The binder covered a patch of an alphaproteobacterial STAS/SEC14 domain-containing protein where helices bearing aromatic and aliphatic side chains met loops rich in acidic residues.

Target sequence: MPVTIDTDEKLQRVIVTISEGTRWASFEAATLSTIAIEPDLTEWTWIIDDRGPIEDIDVAGVARLGAEFQRRVRDPLRRTYTVVVTTDRFFDTWLTVVDMNHGARKHLTAPTLPAAYALVDKLTAE

Starting binder, a 66-residue minibinder: MTEDEYVDELAEVVDKGDEELKEWYKELKENPGDPDNEYKERHIKMLMRFFEQLKEKVKEYKEEKQ

Modelled complex:
Amino acid sequence: MPVTIDTDEKLQRVIVTISEGTRWASFEAATLSTIAIEPDLTEWTWIIDDRGPIEDIDVAGVARLGAEFQRRVRDPLRRTYTVVVTTDRFFDTWLTVVDMNHGARKHLTAPTLPAAYALVDKLTAE
Amino acid sequence: MTEDEYVDELAEVVDKGDEELKEWYKELKENPGDPDNEYKERHIKMLMRFFEQLKEKVKEYKEEKQ
Repeated sequence: MPVTIDTDEKLQRVIVTISEGTRWASFEAATLSTIAIEPDLTEWTWIIDDRGPIEDIDVAGVARLGAEFQRRVRDPLRRTYTVVVTTDRFFDTWLTVVDMNHGARKHLTAPTLPAAYALVDKLTAE
Repeated sequence: MTEDEYVDELAEVVDKGDEELKEWYKELKENPGDPDNEYKERHIKMLMRFFEQLKEKVKEYKEEKQ
């Protein structure tokens, strides 16, 4: 499966796995479908296990995804987090653009899936 | 955030991103034996295309305000 989306109800987390060579349109479609069915997930923590690189990322697509998250969120001022699992040094700069489209949702990176879980544990303990 | 503030912030991020991508690409070329170079080059080129789209957006916004 190029994109899988799993939920952890107990911890209120969404875990996305993106296979190598997955196109942005597939990731966008899977994500939009998921939050259309269950809008509350826009206020959960997301972890994206990006086995990358995602192909064909486009500016309009990033904007569409951010707009749909913002439209569905109940509390637009509540700080929420997405952690992208990646070792690419450029992702922090690219995720700044993503942040500009997502309101109070902050996108962070972690180098491994266990590191992402540790980071989320720290962020949600507040 | 106003549209003007968004465009100004976007322009700053684009300038920063272009410099970082140029440096990353230079490092890739200076290390031709790195087994990860094929992956890195694909990723850098995809990001360069994404940032070209951002530049066009910034240019369009600025031209419309003239």

The helical part of the target site included V59, F90, F91, T93, W94, V97 and M100, and the loops supplied E20, the stretch from G52 to D58, and D88. The binder laid two helices across this surface. All structures, and all judgments of whether a replacement strengthened, weakened or preserved binding, were computed rather than measured. Each candidate carried one replacement in the binder and was compared with the incumbent, the best design up to that point.

## Candidate 1: Q53->D

The replacement Q53->D was made in helix 2, and the predicted outcome was an improvement in binding. The glutamine had rested against target D58 and V59 and hydrogen-bonded to the V59 backbone. The aspartate only grazed V59, and binder H43 lost its packing against target D88. These reduced contacts did not explain the gain. D53 was carried forward.

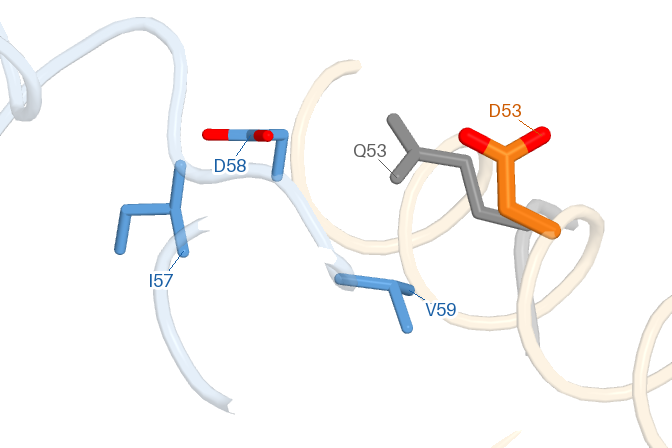
Q53->D beside target I57, D58 and V59, with the old side chain in gray, the new one in orange and target residues in blue. These views use one predicted model apiece and draw its polar contacts as dashes; the text counts only contacts that most of the models share.

## Candidate 2: D53->N

With D53->N, the modelled association was disfavored relative to the incumbent. Both side chains just brushed target V59, while binder E20 gained packing against target T93. Asparagine is close to aspartate in shape but neutral, so the negative charge may have mattered, although no contact showed why. D53 stayed.

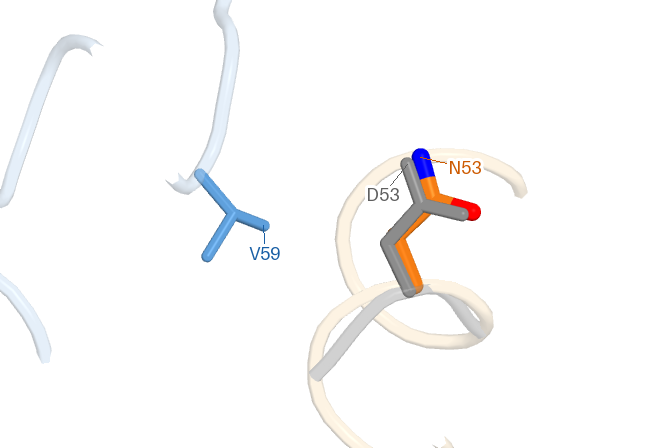
D53->N next to target V59.

## Candidate 3: W24->A

The binder with W24->A, in helix 1, was expected to bind more avidly than the incumbent. The tryptophan had spread over target D88, R89 and F90, whereas alanine touched only F90. Binder E27 lost its salt bridge to target R89, and binder E20 left target F90. In exchange, binder K16 reached target T93, and binder Y39 met target G52 and hydrogen-bonded to the backbone of target D50. Removing the bulky ring may have let both helices settle differently. A24 was kept.

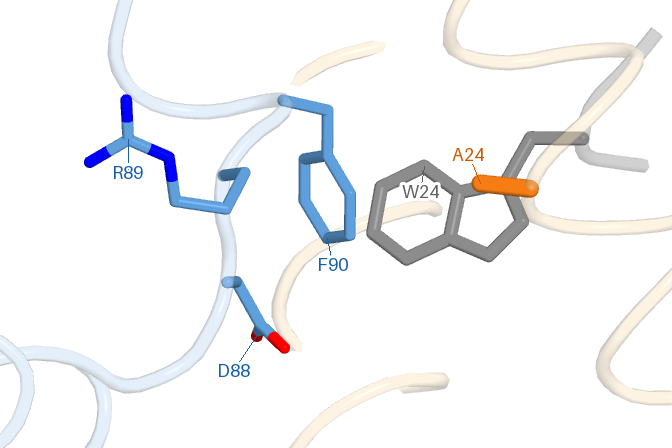
W24->A with target D88, R89 and F90.

## Candidate 4: R42->A

Helix 2 was altered by R42->A, and the predicted grip on the target loosened greatly. The arginine had formed a salt bridge with the target's E20 and leaned on target P53. Alanine kept only the proline contact. Binder Y39 also withdrew from target D88, and binder K40 and H43 from target F90. A long, positive side chain probably helped moor this helix to the acidic loops, and R42 was retained.

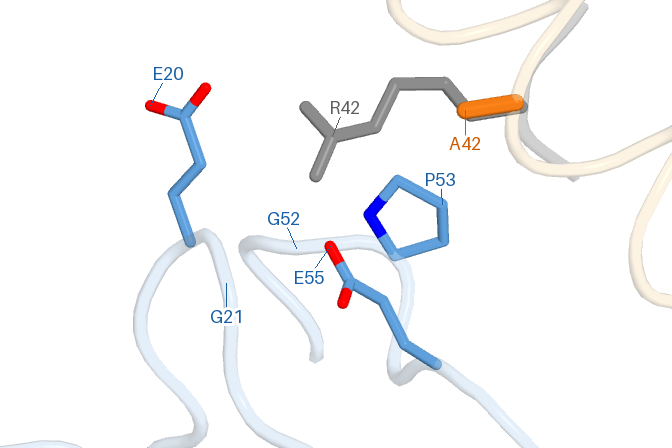
R42->A among target E20, G52, P53 and E55.

## Candidate 5: R42->Y

In the prediction, R42->Y seemed to hurt. Tyrosine lay against target E55 and hydrogen-bonded to target D56, giving up the arginine's contacts with target E20 and P53. Binder Y39 lost its hold on target D50, G52 and T86. A large polar side chain could evidently reach the loop, but it appeared to be an incomplete substitute for a positive charge. The incumbent stood.

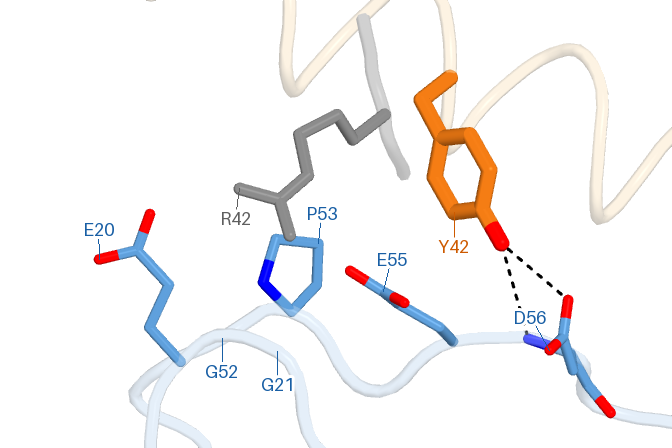
R42->Y among target E20, P53, E55 and D56.

## Candidate 6: H43->N

When H43->N was introduced into helix 2, computed binding improved. Asparagine preserved the histidine's hydrogen bond to target D88 and its contacts with target F90 and F91, but no longer reached target P53. Binder F51 gained contact with target T93 and V97, while binder Y39 lost contacts with target D50, T86 and D88. The smaller amide may have supplied the same hydrogen bond while letting the helix seat better farther along. N43 joined the incumbent.

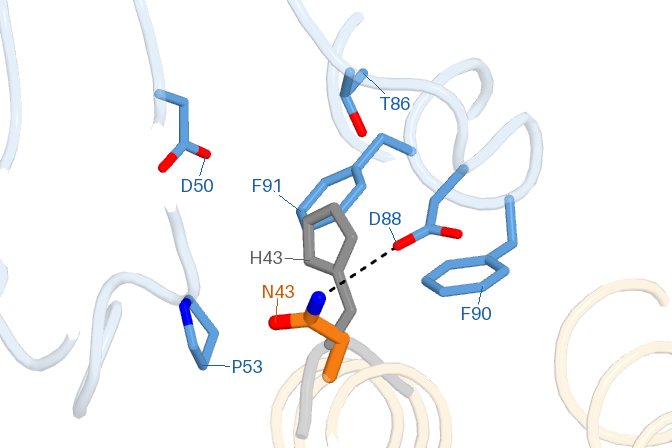
H43->N with target P53, D88, F90 and F91.

## Candidate 7: E20->N

The binder received E20->N in helix 1, and the result was a steep decline in predicted binding. Both residues hydrogen-bonded to target T93. Elsewhere, binder K16 came off T93, and binder L21 and N43 came off target F90, although binder Y6 gained a hydrogen bond to target N101 and binder E27 a salt bridge to target R89. The shorter side chain may have kept its bond at the expense of nearby packing. The glutamate stayed.

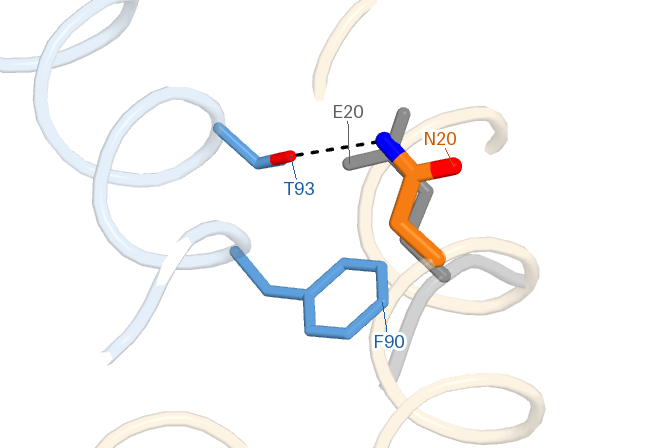
Binder E20->N beside target F90 and T93.

## Candidate 8: I44->M

For the binder carrying I44->M, in helix 2, the computed association was strongly disfavored. Isoleucine had pressed against target F90, while methionine merely skimmed target D88. Binder A24 and N43 also lost F90, and new contacts from binder Y6, E20 and Y39 did not compensate. The compact, branched isoleucine probably supported the aromatic ring better than a flexible chain could, and it was retained.

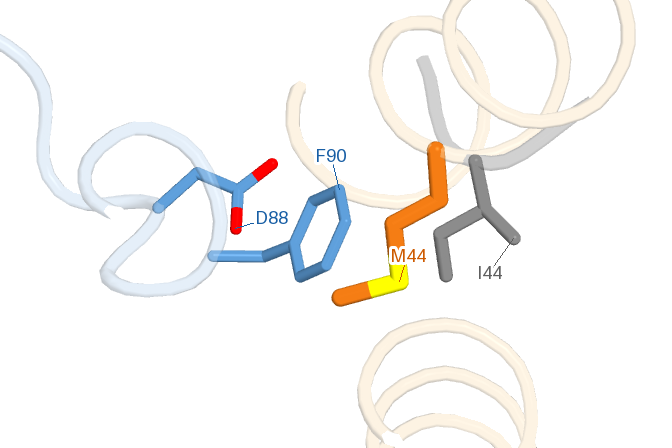
I44->M near target D88 and F90.

## Candidate 9: E9->K

With E9->K in helix 1, the binder was expected to bind about as avidly as the incumbent. Lysine lay against target M100 just as glutamate had, and binder R42 picked up a salt bridge to the target's E20. Tolerance of a reversed charge suggested that M100 was meeting the hydrocarbon stem of the side chain. E9 stayed.

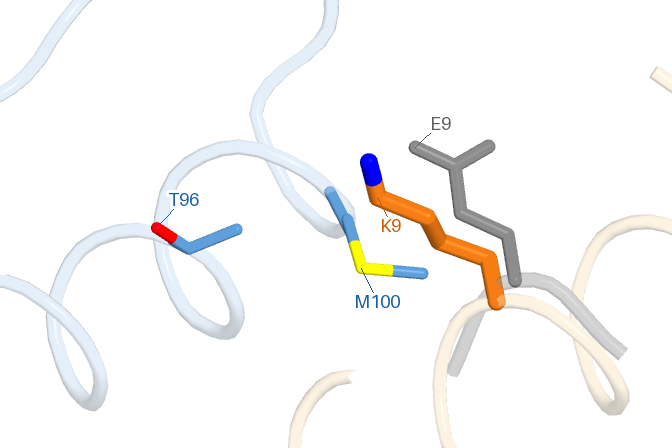
E9->K alongside target T96 and M100.

## Candidate 10: L10->F

Helix 1 was altered by L10->F, which sharply loosened the modelled grip. Phenylalanine touched target V97 and M100, as leucine had. However, binder F50 lost target V97 and binder K16 lost target T93, while binder Y6 gained a hydrogen bond to the target M100 backbone. The rigid ring was perhaps too bulky here and displaced its neighbors. L10 was kept.

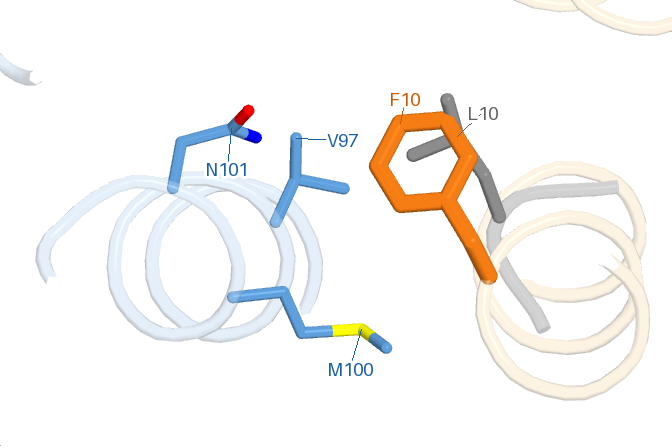
L10->F against target V97, M100 and N101.

## Candidate 11: L21->E

The L21->E replacement in helix 1 seemed to hurt predicted binding badly. Leucine had rested on target F90. The glutamate variant could not be placed on the target with confidence, so its contacts were unknown. A likely cause was the cost of burying a charge against a nonpolar ring. The incumbent was unchanged.

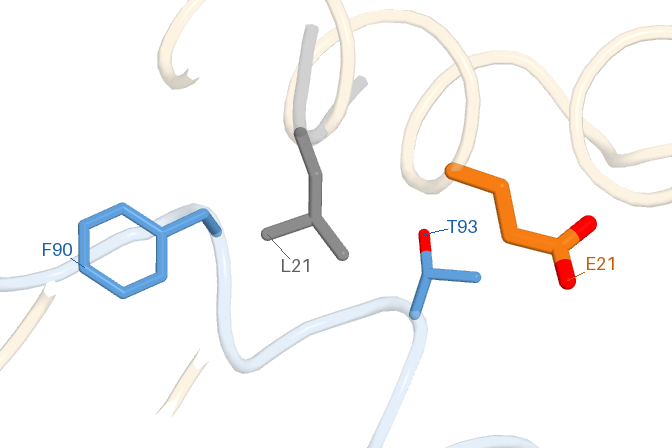
L21->E near target F90 and T93, with the variant superimposed on the earlier design's pose.

## Candidate 12: F51->W

When F51->W was introduced into helix 2, computed binding weakened. Tryptophan kept the phenylalanine's contacts with target T93, W94 and V97 and extended to target F90. Binder E20 gained packing against F90 and T93, but binder A24 and N43 lost F90 and binder K16 lost T93. The larger ring may have crowded an already occupied region, and it was not adopted.

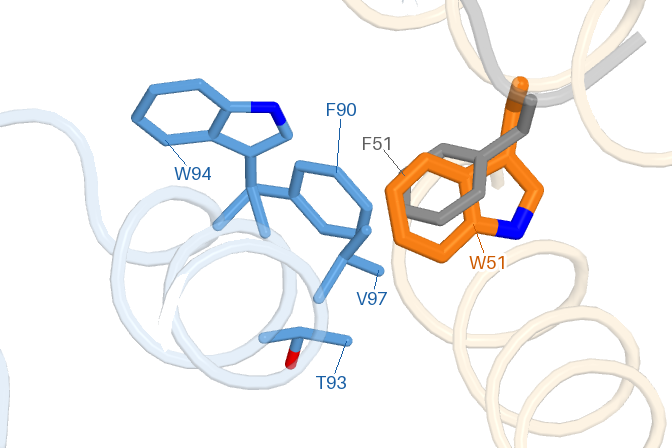
F51->W with target F90, T93, W94 and V97.

## Candidate 13: E9->L

The replacement E9->L was made, with essentially no change in predicted binding. Leucine took over the contact with target M100, and binder Y6 added a hydrogen bond to that residue's backbone. Extra hydrophobicity brought no evident benefit, as might be expected at a partly exposed edge. E9 remained.

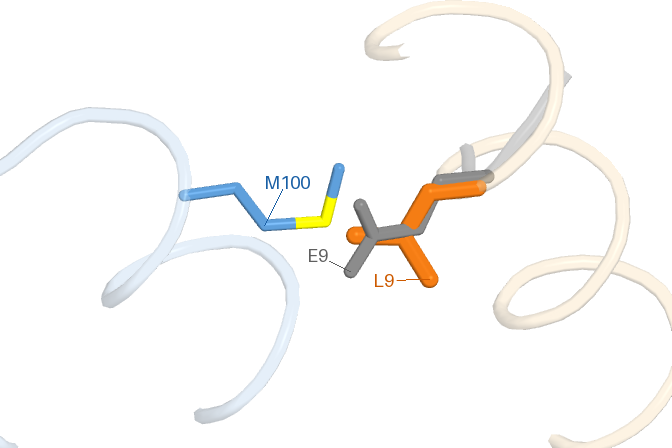
E9->L next to target M100.

## Candidate 14: F51->N

With F51->N, the modelled association was heavily disfavored relative to the incumbent. Where phenylalanine had covered target T93, W94 and V97, asparagine scarcely reached W94. Binder R42 switched its salt bridge from target E55 to target E20, and added packing by binder V13 and E20 did not make up the loss. The small polar residue probably left a hydrophobic space unfilled. The candidate was dropped.

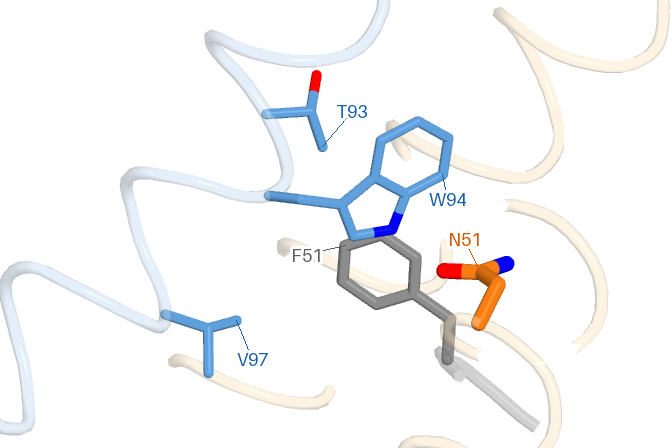
F51->N facing target T93, W94 and V97.

## Candidate 15: E9->R

The binder with E9->R was predicted to bind about as well as the incumbent. Arginine, like glutamate, lay along target M100, and no other contact changed. This again suggested that charge mattered little here, and the replacement was not carried forward.

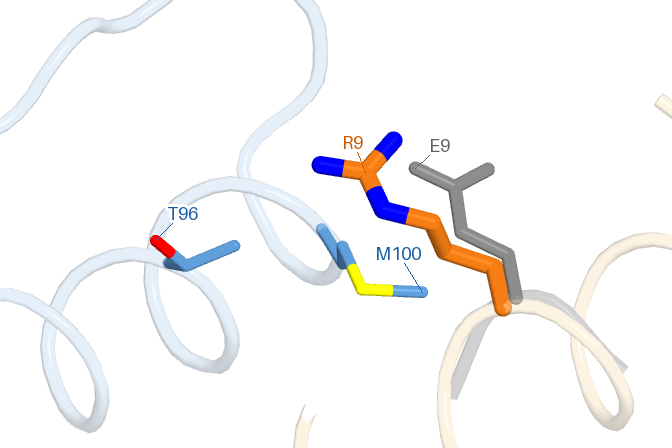
E9->R alongside target T96 and M100.

## Candidate 16: F51->Y

The binder was altered by F51->Y, and its computed grip tightened. Tyrosine stayed against target W94 and added a hydrogen bond to its backbone, while giving up the packing against target T93 and V97. Binder K40 gained target D88 and F90, binder R42 gained target P53, and binder L54 lost target V97. Given the tryptophan and asparagine results, the site seemed to suit a single aromatic ring, with the hydroxyl plausibly adding a polar anchor. Y51 was carried forward.

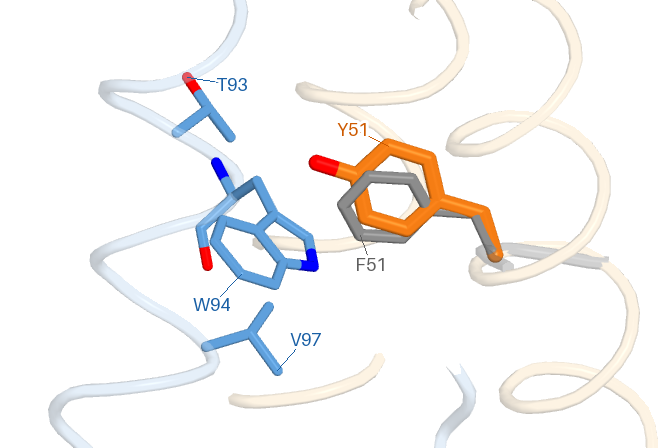
F51->Y facing target T93, W94 and V97.

## Candidate 17: E20->N

E20->N, now made in the binder containing Y51, seemed to hurt severely in the prediction. Asparagine kept the hydrogen bond to target T93 and also touched target F90. Binder E27 paired with target R89 and binder Y39 bonded to target D50, but binder M46 lost target E55 and D56. In both backgrounds the T93 bond was insufficient by itself, which pointed to glutamate's length or charge without distinguishing between them. The glutamate was retained.

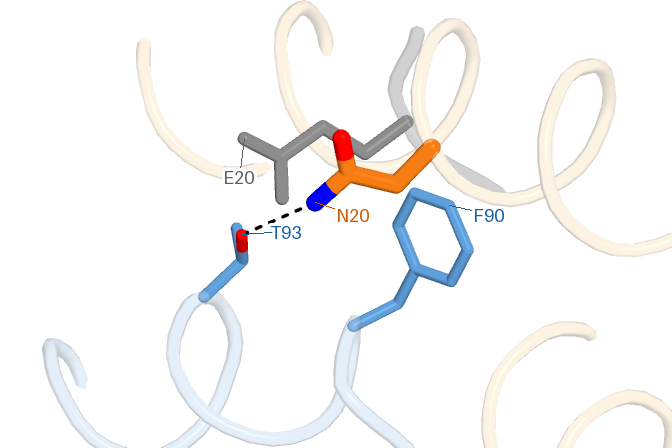
Binder E20->N with target F90 and T93.

## Candidate 18: E9->K

When E9->K was introduced into this newer incumbent, modelled binding was left essentially unchanged. The contact with target M100 persisted. Binder N43 reached target P53 and binder L54 regained target V97, with no clear net benefit. E9 stayed.

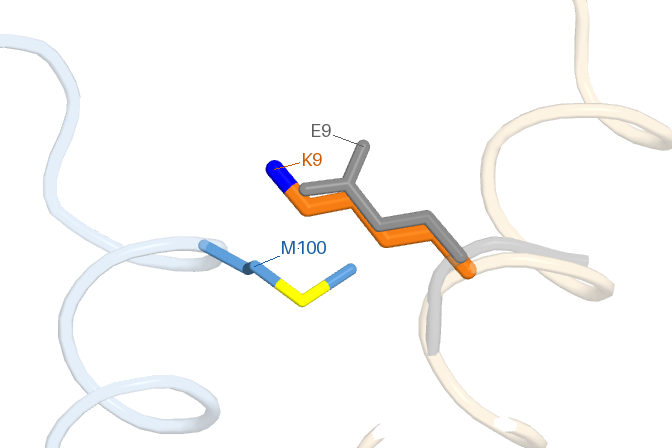
E9->K next to target M100.

## Candidate 19: K16->I

The replacement K16->I was made in helix 1, and predicted binding stayed about the same. Lysine had lain against target T93, which the shorter isoleucine only brushed, and binder N43 gained contact with target P53. The lysine's contact therefore seemed minor, and its loss was unlikely to explain the earlier declines on its own. K16 was kept.

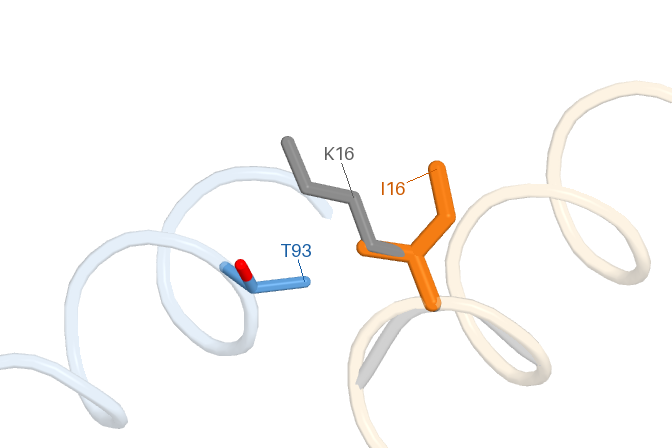
K16->I beside target T93.

## The final design

The best design was candidate 16, which combined Q53->D, W24->A, H43->N and F51->Y. It was predicted to bind far better than the starting binder, and its interface was modelled with confidence.

Final sequence: MTEDEYVDELAEVVDKGDEELKEAYKELKENPGDPDNEYKERNIKMLMRFYEDLKEKVKEYKEEKQ

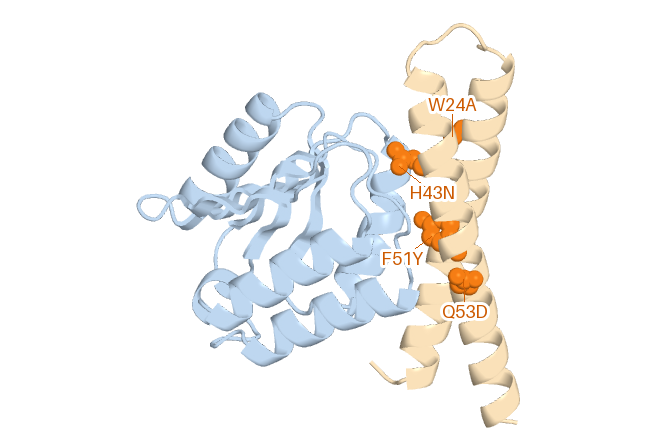
The whole final complex, with the target in pale blue, the binder in pale orange and the side chains that differ from the start as orange spheres.

## What this target wanted from a binder

The predictions favored closely fitted nonpolar side chains over the target's helices. Binder L21, A24, I44 and L47 surrounded target F90, while binder L10 and V13 covered the region around target V97. Binder M46, F50 and L54 continued the interface along target I54 to V62, although they, like V13 and L47, were never varied. Size mattered: alanine was preferred to tryptophan at binder position 24, leucine to phenylalanine at 10, and tyrosine, bonded to the backbone of target W94, did best at 51.

Among the binder's polar positions, the predictions favored arginine at 42 facing the acidic loops, asparagine at 43 bonded to target D88, and glutamate at 20 bonded to target T93. Aspartate was preferred at 53 for reasons the contacts did not reveal. Binder positions 9 and 16 tolerated every replacement tried.

The predictions argued against a negative charge at binder position 21, methionine at 44, a shorter neutral residue at 20, loss of the arginine at 42, and either a larger ring or a small polar residue at 51. Added contacts were not in themselves a reliable sign of better predicted binding.